Target: Post-SET domain-containing protein, from unclassified Lavidaviridae: MRLVDVKPSTSKGKKYMAKFCECDGESKCKGKLVHFGLAGSQTYLDHHDKVKRENYLKRHAKNENWNNPMSRGALSKWLLWGNSTSLNENIKEFKRKFDC
Starting binder, an 80-residue minibinder: GPGPGEVATEEEKRELRREIRRAINAARRSSSSVKSALRTWDRLAKESNESVADIMHDATDELYAVIKRHEAEEKRAAAQ

A model of the two together, with the target as the first chain:
């Protein structure tokens, strides 16, 4: 699967939705949607606080699989709490790591 | 237990954690087979695109949000 879009979620309580398409699919695909992030919460993209980032990662690591790119946990970890405070930079890194 | 926005003491937070643990343990014991229930849940999650990991992720976010809201209310009350 490849990540083709990230935009505000249409699902109540969720912050974003990610669209995935198959690797050999057309550029226009109906795709699969994953809604992620807690609506109304602040993330590393907002506060830039490395201590809050480390604490977030600690409380989430135990019960999640951050190597499954279509999981809510992986999307939140890599995009909203990633290495950069820029969503676009985190999307580029995510795609390098997980796309096809 | 307290509703949304109510002040929770450290003891009430510990009681909430115990209640969550009790509910999880009761779910394990309440089925004719914990293994059978977990296999059924895993299969349904795969079919619905909903996984145990995703459920736990959302639960972790929601619990943390409740704790932070409670801490903010405590801070405001202390400032009066």
């Amino acid at each position: 699967m490849r990540l083709v879009d990230v935009k505000p979620s249409t699902s109540k309580g969720k912050k974003y939705m990610a669209k995935f398409c198959e690797c050999d699919g057309e550029s226009k695909c109906k795709g699969k949607l994953v809604h992620f992030g807690l609506a109304g919460s602040q993330t590393y993209l907002d506060h830039h606080d490395k201590v809050k980032r480390e604490n977030y990662l600690k409380r989430h690591a135990k019960n999640e699989n951050w190597n499954n790119p279509m999981s809510r946990g992986a999307l939140s970890k890599w995009l909203l709490w990633g290495n950069s405070t820029s969503l676009n930079e985190n999307i580029k890194e995510f795609k390098r790591k997980f796309d096809c | 237990g307290p509703g949304p926005g109510e002040v929770a003491t450290e003891e009430e937070k510990r009681e909430l954690r115990r209640e969550i643990r009790r509910a999880i343990n009761a779910a394990r014991r309440s089925s004719s087979s914990v293994k059978s229930a977990l296999r059924t849940w895993d299969r349904l999650a795969k079919e619905s695109n909903e996984s145990v990991a995703d459920i736990m992720h959302d639960a972790t976010d929601e619990l943390y949000a409740v704790i932070k809201r409670h801490e903010a209310e405590e801070k405001r009350a202390a400032a009066q």
Every structure and binding effect described here is computed, and none has been measured in a laboratory.

What happens when the binder's third helix takes D54→E/M56→D? In the parent sequence, D54 hydrogen-bonds through its side chain to the backbone of the target's R72 and packs against that residue, while M56 rests on the target's N63.

Result: The variant comes out far behind in the prediction, so the parent sequence stays as it is; only a variant that comes out ahead replaces it. The model finds no docked arrangement it trusts, so there are no new contacts to read. M56→D swaps a greasy side chain for a charged one, which probably costs the packing on N63, but the two effects cannot be separated.

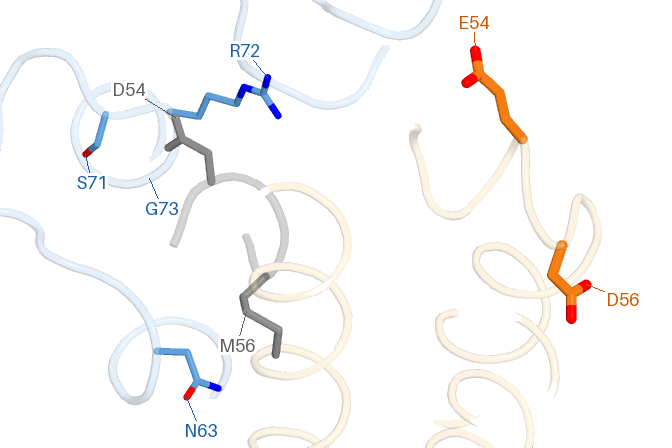
D54→E/M56→D near the target's N63, S71, R72 and G73, with the old side chains gray, the new ones orange and the target's residues blue. Dashes in these pictures mark polar contacts in a single prediction; a bond that most other predictions lack is treated as absent in the text.

Can D61→Y/Y64→Q work further along the same helix? The binder's D61 packs on the target's L38 and hydrogen-bonds to its H60, and Y64 lays its ring against the target's R59.

Result: Far behind the parent sequence in the prediction, this variant is dropped. Its placement on the target is too uncertain to give contacts. One likely factor is that Y61 is bulky and has no negative charge to offer H60.

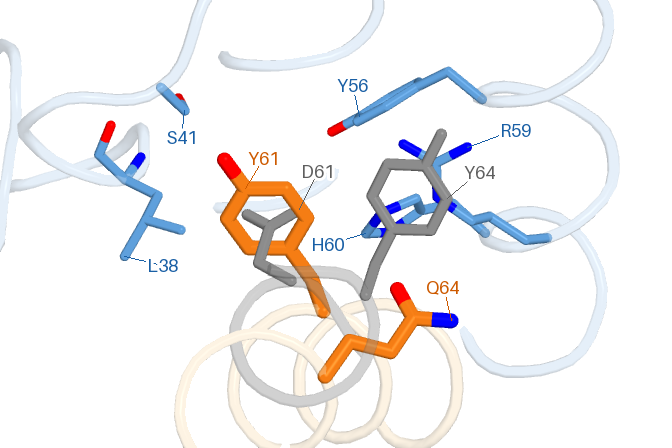
D61→Y/Y64→Q beside the target's L38, S41, Y56, R59 and H60.

What if the middle of helix 3 is rewritten as H57→K/D58→Q? H57 is the binder's busiest residue here: it hydrogen-bonds to the target's H60, E64 and S76 and packs on H60, E64, R72 and G73. Its neighbor D58 forms salt bridges with the target's K14 and R72 and also packs on R72.

Result: In the prediction the variant comes out far behind, and the parent sequence is kept. No dependable pose emerges. D58→Q removes the negative charge that pairs with K14 and R72, which likely hurts, though H57→K may matter just as much.

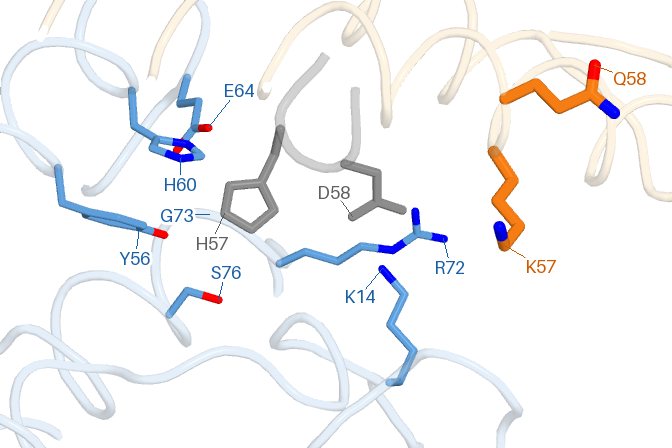
H57→K/D58→Q with the target's K14, Y56, H60, E64, R72, G73 and S76.

Does reversing a charge help, as in D54→R/E62→Y? D54 is the residue that holds the target's R72, both by hydrogen bond and by packing. E62, also in the binder's helix 3, only grazes the target's L38.

Result: Again the variant lands far behind in the prediction, and nothing is carried forward. The modelled complex is not reliable enough to show what R54 or Y62 touches. Placing a positive R54 next to the target's positive R72 should cause repulsion, a plausible reason for the loss.

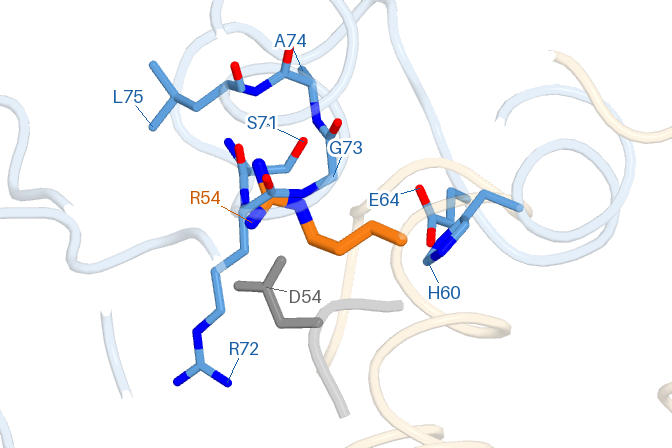
D54→R near the target's H60, E64, S71, R72, G73, A74 and L75.

How does S33→K/T60→F fare? S33 sits in the binder's helix 2 and has no steady contact with the target. T60, in helix 3, packs on the target's R59 and H60.

Result: The variant comes out behind in the prediction, by a plain margin rather than a large one, so the parent sequence holds. The pose is again uncertain. F60 is much larger than threonine and may crowd the space beside R59 and H60, but the share owed to S33→K is unknown.

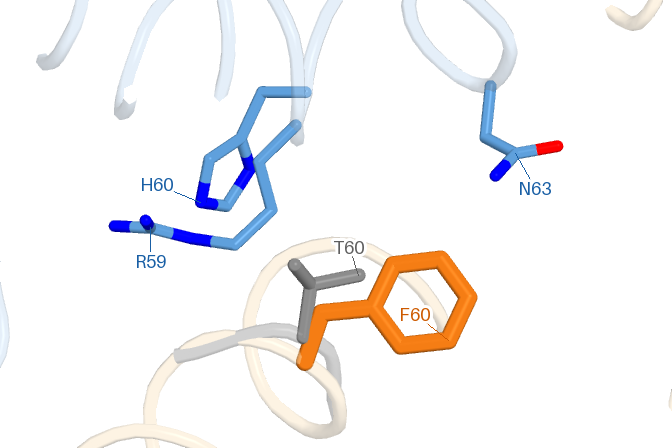
T60→F beside the target's R59, H60 and N63.

Do substitutions away from the interface matter, as in S30→D/K35→P? S30 lies in the loop before the binder's helix 2 and K35 lies within that helix. Neither has a steady contact with the target.

Result: This variant comes out far ahead in the prediction and becomes the new parent sequence, carrying D30 and P35 forward. Neither new residue touches the target, yet contacts change elsewhere. The binder's D42 gains a salt bridge with the target's K62, A45 packs on K62, and E50 hydrogen-bonds to N65. In exchange, E50 gives up its salt bridge with R72, and D58 no longer packs on R72, though it keeps its salt bridges there and with K14. The contacts do not explain how two distant substitutions produce so large a gain, or which one matters more.

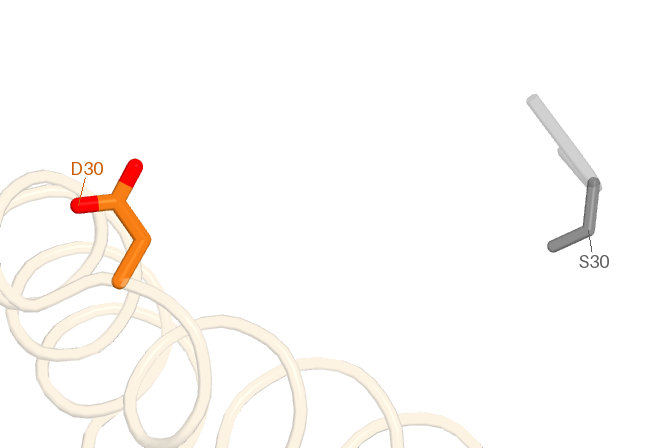
S30→D, with no target residue close enough to be drawn.

With D30 and P35 in place, can D61→S/Y64→L be tolerated? D61 still packs on the target's L38 and hydrogen-bonds to H60, and Y64 still covers R59.

Result: No. The variant is far behind the new parent sequence in the prediction, and its position on the target cannot be trusted. S61 is shorter and uncharged, so it probably cannot replace what D61 offers L38 and H60; L64 also lacks the tyrosine's ring.

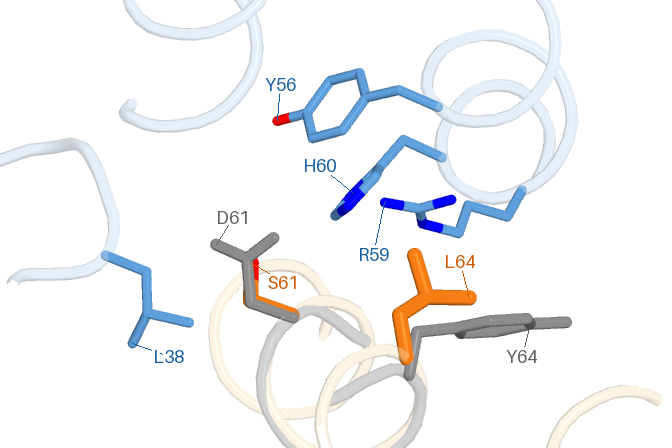
D61→S/Y64→L near the target's L38, Y56, R59 and H60.

What does L44→K/A45→L do in helix 2? The binder's L44 makes only slight contact with the target's N63, while A45 packs on K62.

Result: The prediction puts this variant far behind, and the parent sequence stays. Here the new contacts can be read. K44 sits close to the target's R72, an unfavorable pairing of like charges, and L45 has no steady contact. E50 regains its salt bridge with R72 and D58 packs there again, but the D42 salt bridge with K62 and the E50 hydrogen bonds to N65 and N68 disappear. The repulsion at K44 is a likely contributor.

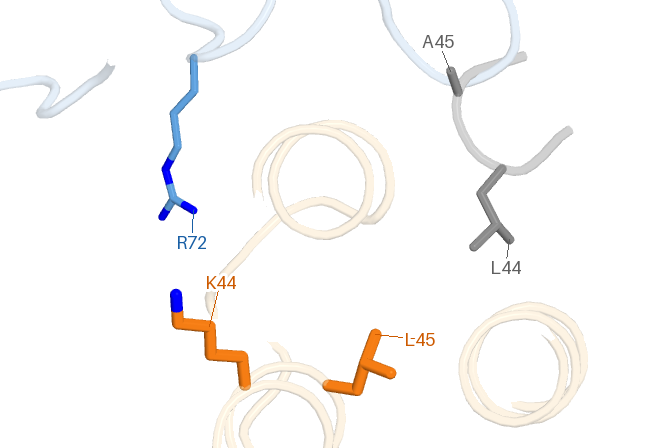
L44→K/A45→L with the target's R72.

Is D54→G/D58→E acceptable? Both parent residues work on the target's R72: D54 by hydrogen-bonding to its backbone and packing on it, D58 by a salt bridge that it also extends to K14.

Result: The variant falls far behind in the prediction and is set aside, without a credible pose. G54 has no side chain with which to reach R72, which probably matters; E58 keeps the charge but is longer, and its own effect is not isolated.

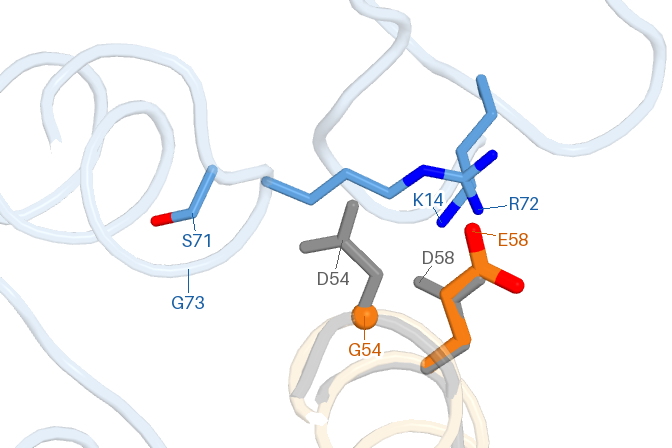
D54→G/D58→E around the target's K14, S71, R72 and G73.

What about E50→P/D54→E? E50, in the loop before the binder's helix 3, hydrogen-bonds to the target's N65 and N68. D54 holds R72.

Result: Far behind once more in the prediction, the variant leaves the parent sequence unchanged, and no contacts can be assigned. P50 lacks the polar side chain that serves the two asparagines, a reasonable suspect alongside the longer E54.

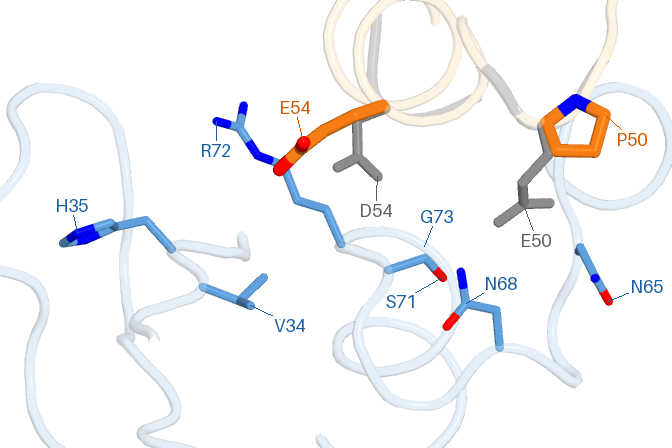
E50→P/D54→E near the target's V34, H35, N65, N68, S71, R72 and G73.

Can two acids be neutralized together, as in D42→L/D58→N? The binder's D42 pairs with the target's K62, and D58 pairs with K14 and R72.

Result: The prediction places the variant far behind, so both acids remain in the parent sequence. The pose is not dependable. Both substitutions remove a negative charge that faces positive target residues, and that shared loss is the likeliest reason.

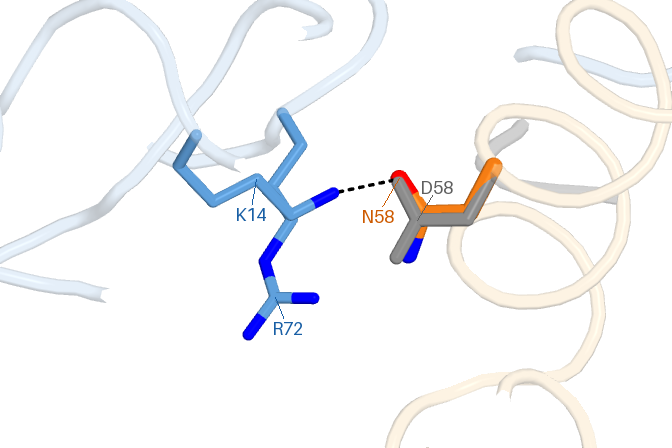
D58→N with the target's K14 and R72.

How does E50→R/M56→P behave? E50 hydrogen-bonds to the target's N65 and N68, and M56 packs on N63.

Result: This variant too comes out far behind in the prediction and is not kept; the model cannot place it with confidence. Proline tends to disrupt helices, so P56 may disturb helix 3 itself, while the charge reversal at E50 could also contribute.

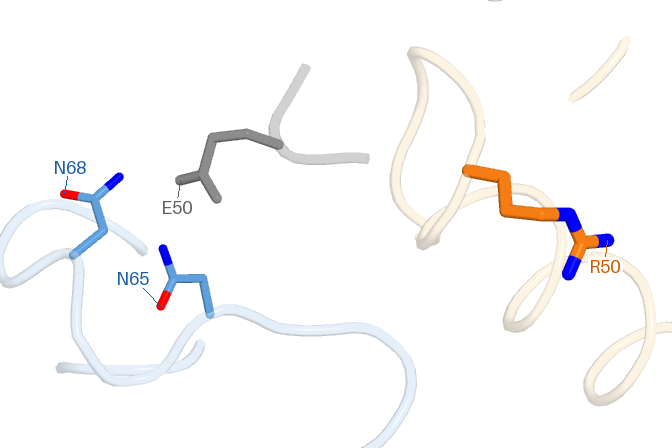
E50→R near the target's N65 and N68.

Is L44→A/D58→E gentler? L44 has only a light touch on the target's N63, whereas D58 bridges K14 and R72.

Result: It is not, since the variant comes out far behind in the prediction and the parent sequence carries on. There is no trustworthy pose. E58 preserves the charge, so the extra length may be what fits poorly, although the loss of L44's bulk cannot be ruled out.

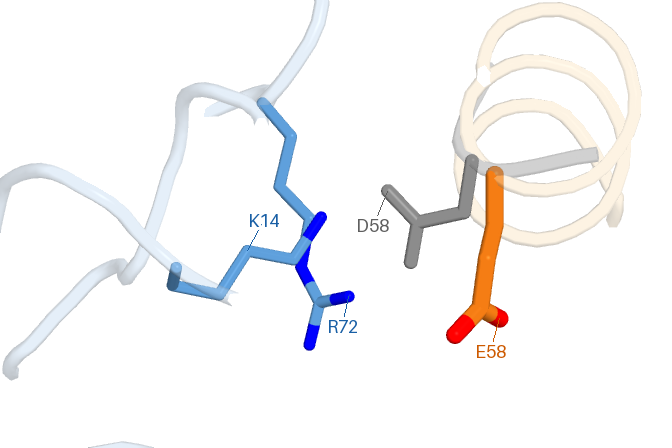
D58→E with the target's K14 and R72.

What follows from W41→N/D61→Y? W41, in the binder's helix 2, brushes the target's N63. D61 packs on L38 and hydrogen-bonds to H60.

Result: In the prediction, far behind is where this variant ends up, and it is discarded with its pose unresolved. Y61 lacks the acid's negative charge, a probable handicap, but the loss of the large W41 is tested only in this pair.

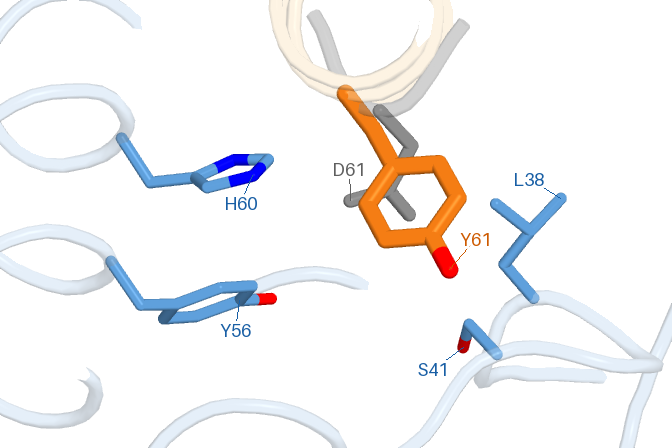
D61→Y near the target's L38, S41, Y56 and H60.

Does L44→E/D54→R do any better? L44 lies lightly against the target's N63, and D54 grips R72.

Result: The variant comes out far behind in the prediction, the parent sequence stands, and the interface cannot be read. A positive R54 beside the target's R72 is again the simplest suspect, with E44's part unknown.

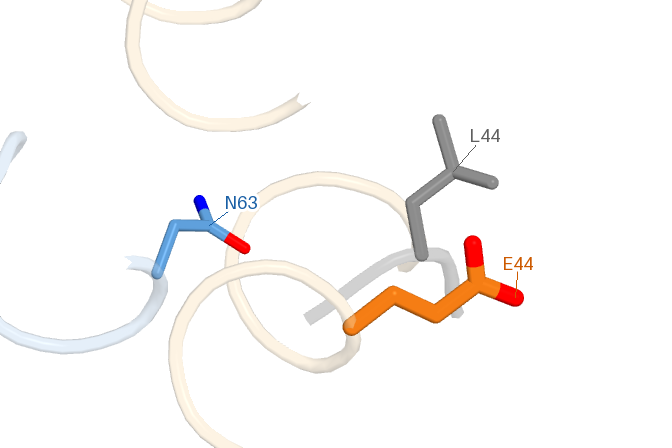
L44→E beside the target's N63.

Can T60→V/Y64→H keep the far end of the site? T60 packs on the target's R59 and H60, and Y64 packs on R59.

Result: The prediction has this variant far behind, with no firm pose, and the parent sequence is retained. V60 is close to threonine in size but loses its polarity; H64 is still aromatic but smaller than tyrosine, so reduced cover over R59 is one possibility.

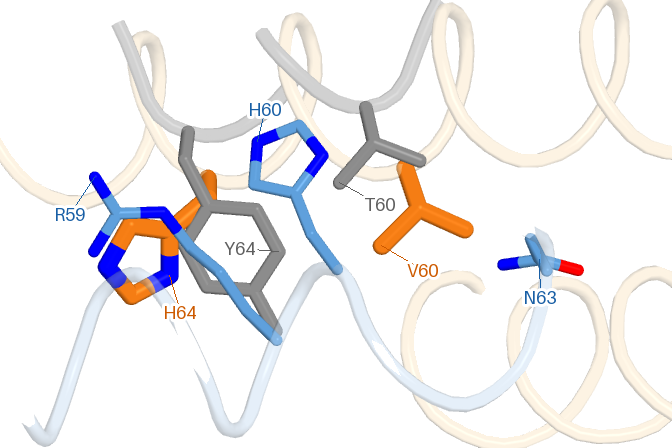
T60→V/Y64→H around the target's R59, H60 and N63.

What if D54→V/D61→H removes two acids from helix 3? D54 hydrogen-bonds to the backbone of the target's R72 and packs on it, and D61 serves L38 and H60.

Result: Far behind in the prediction, the variant changes nothing in the parent sequence, and its contacts stay undefined. V54 has no polar group for the hydrogen bond to R72, a likely cost, though H61 may add to it.

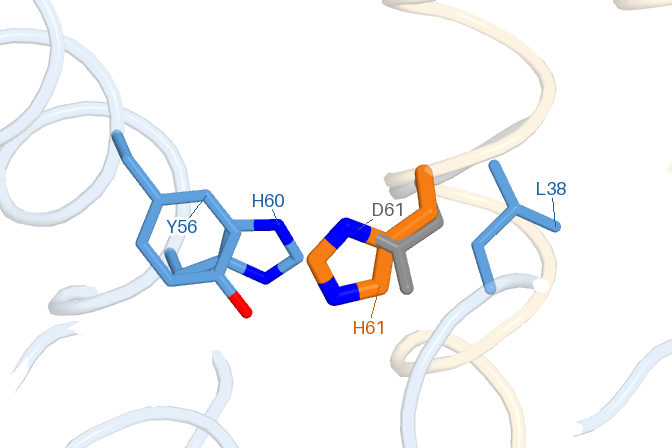
D61→H near the target's L38, Y56 and H60.

And D61→E/K68→D? D61 packs on the target's L38 and hydrogen-bonds to H60, while K68, near the end of the binder's helix 3, sits close to R59, which has the same charge.

Result: The variant comes out ahead in the prediction, by a plain margin, and becomes the parent sequence. E61 hydrogen-bonds to the backbone of L38 and to Y56, and packs on L38 and H60. D68 has no steady contact, but the like charge near R59 is gone. Elsewhere, the binder's S48 gains a hydrogen bond to N63. E61 keeps the acid while reaching further, which probably helps; relief at R59 may help too, and the pair does not separate them.

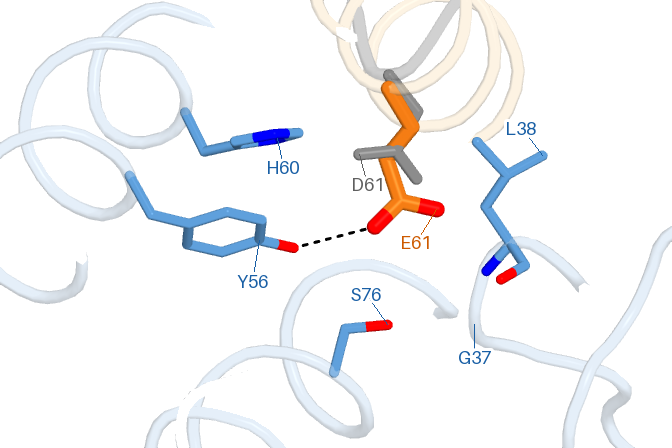
D61→E with the target's G37, L38, Y56, H60 and S76.

Which design is best overall? It is this last one, with S30→D, K35→P, D61→E and K68→D together, and it comes out far ahead of the starting binder in the prediction.
Final binder: GPGPGEVATEEEKRELRREIRRAINAARRDSSSVPSALRTWDRLAKESNESVADIMHDATEELYAVIDRHEAEEKRAAAQ

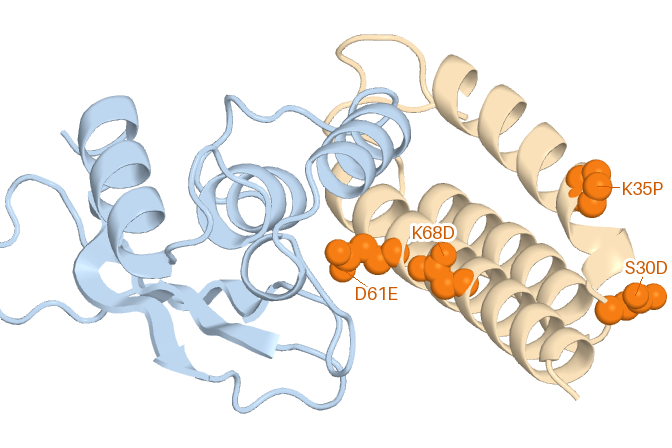
The whole final complex, with the target pale blue, the binder pale orange and the side chains that differ from the start as orange spheres.

What does this target want from a binder? The predictions favor negative charge facing its positive patch. On the binder, D58 pairs with K14 and R72, D42 pairs with K62, and D54 holds the backbone of R72. Aspartate looks best at 54 and 58: glutamate, neutral and, at 54, positive replacements all come out far behind, though always alongside a second substitution. Position 61 also favors an acid, but there the longer glutamate is in the variant that comes out ahead, while tyrosine, serine and histidine are in variants that fall behind.

Around these acids, the predictions favor a polar, hydrogen-bonding side chain at E50 for N68, the many-sided H57 for H60, E64 and S76, a greasy M56 against N63, a small T60 beside R59 and H60, and a full tyrosine at Y64 over R59. Each of these rests on few, paired tests. What to avoid is added positive charge near R72 or R59, and proline within helix 3. Substitutions outside the interface deserve attention as well, since D30 and P35 accompany the largest predicted gain without touching the target, for reasons the contacts leave open.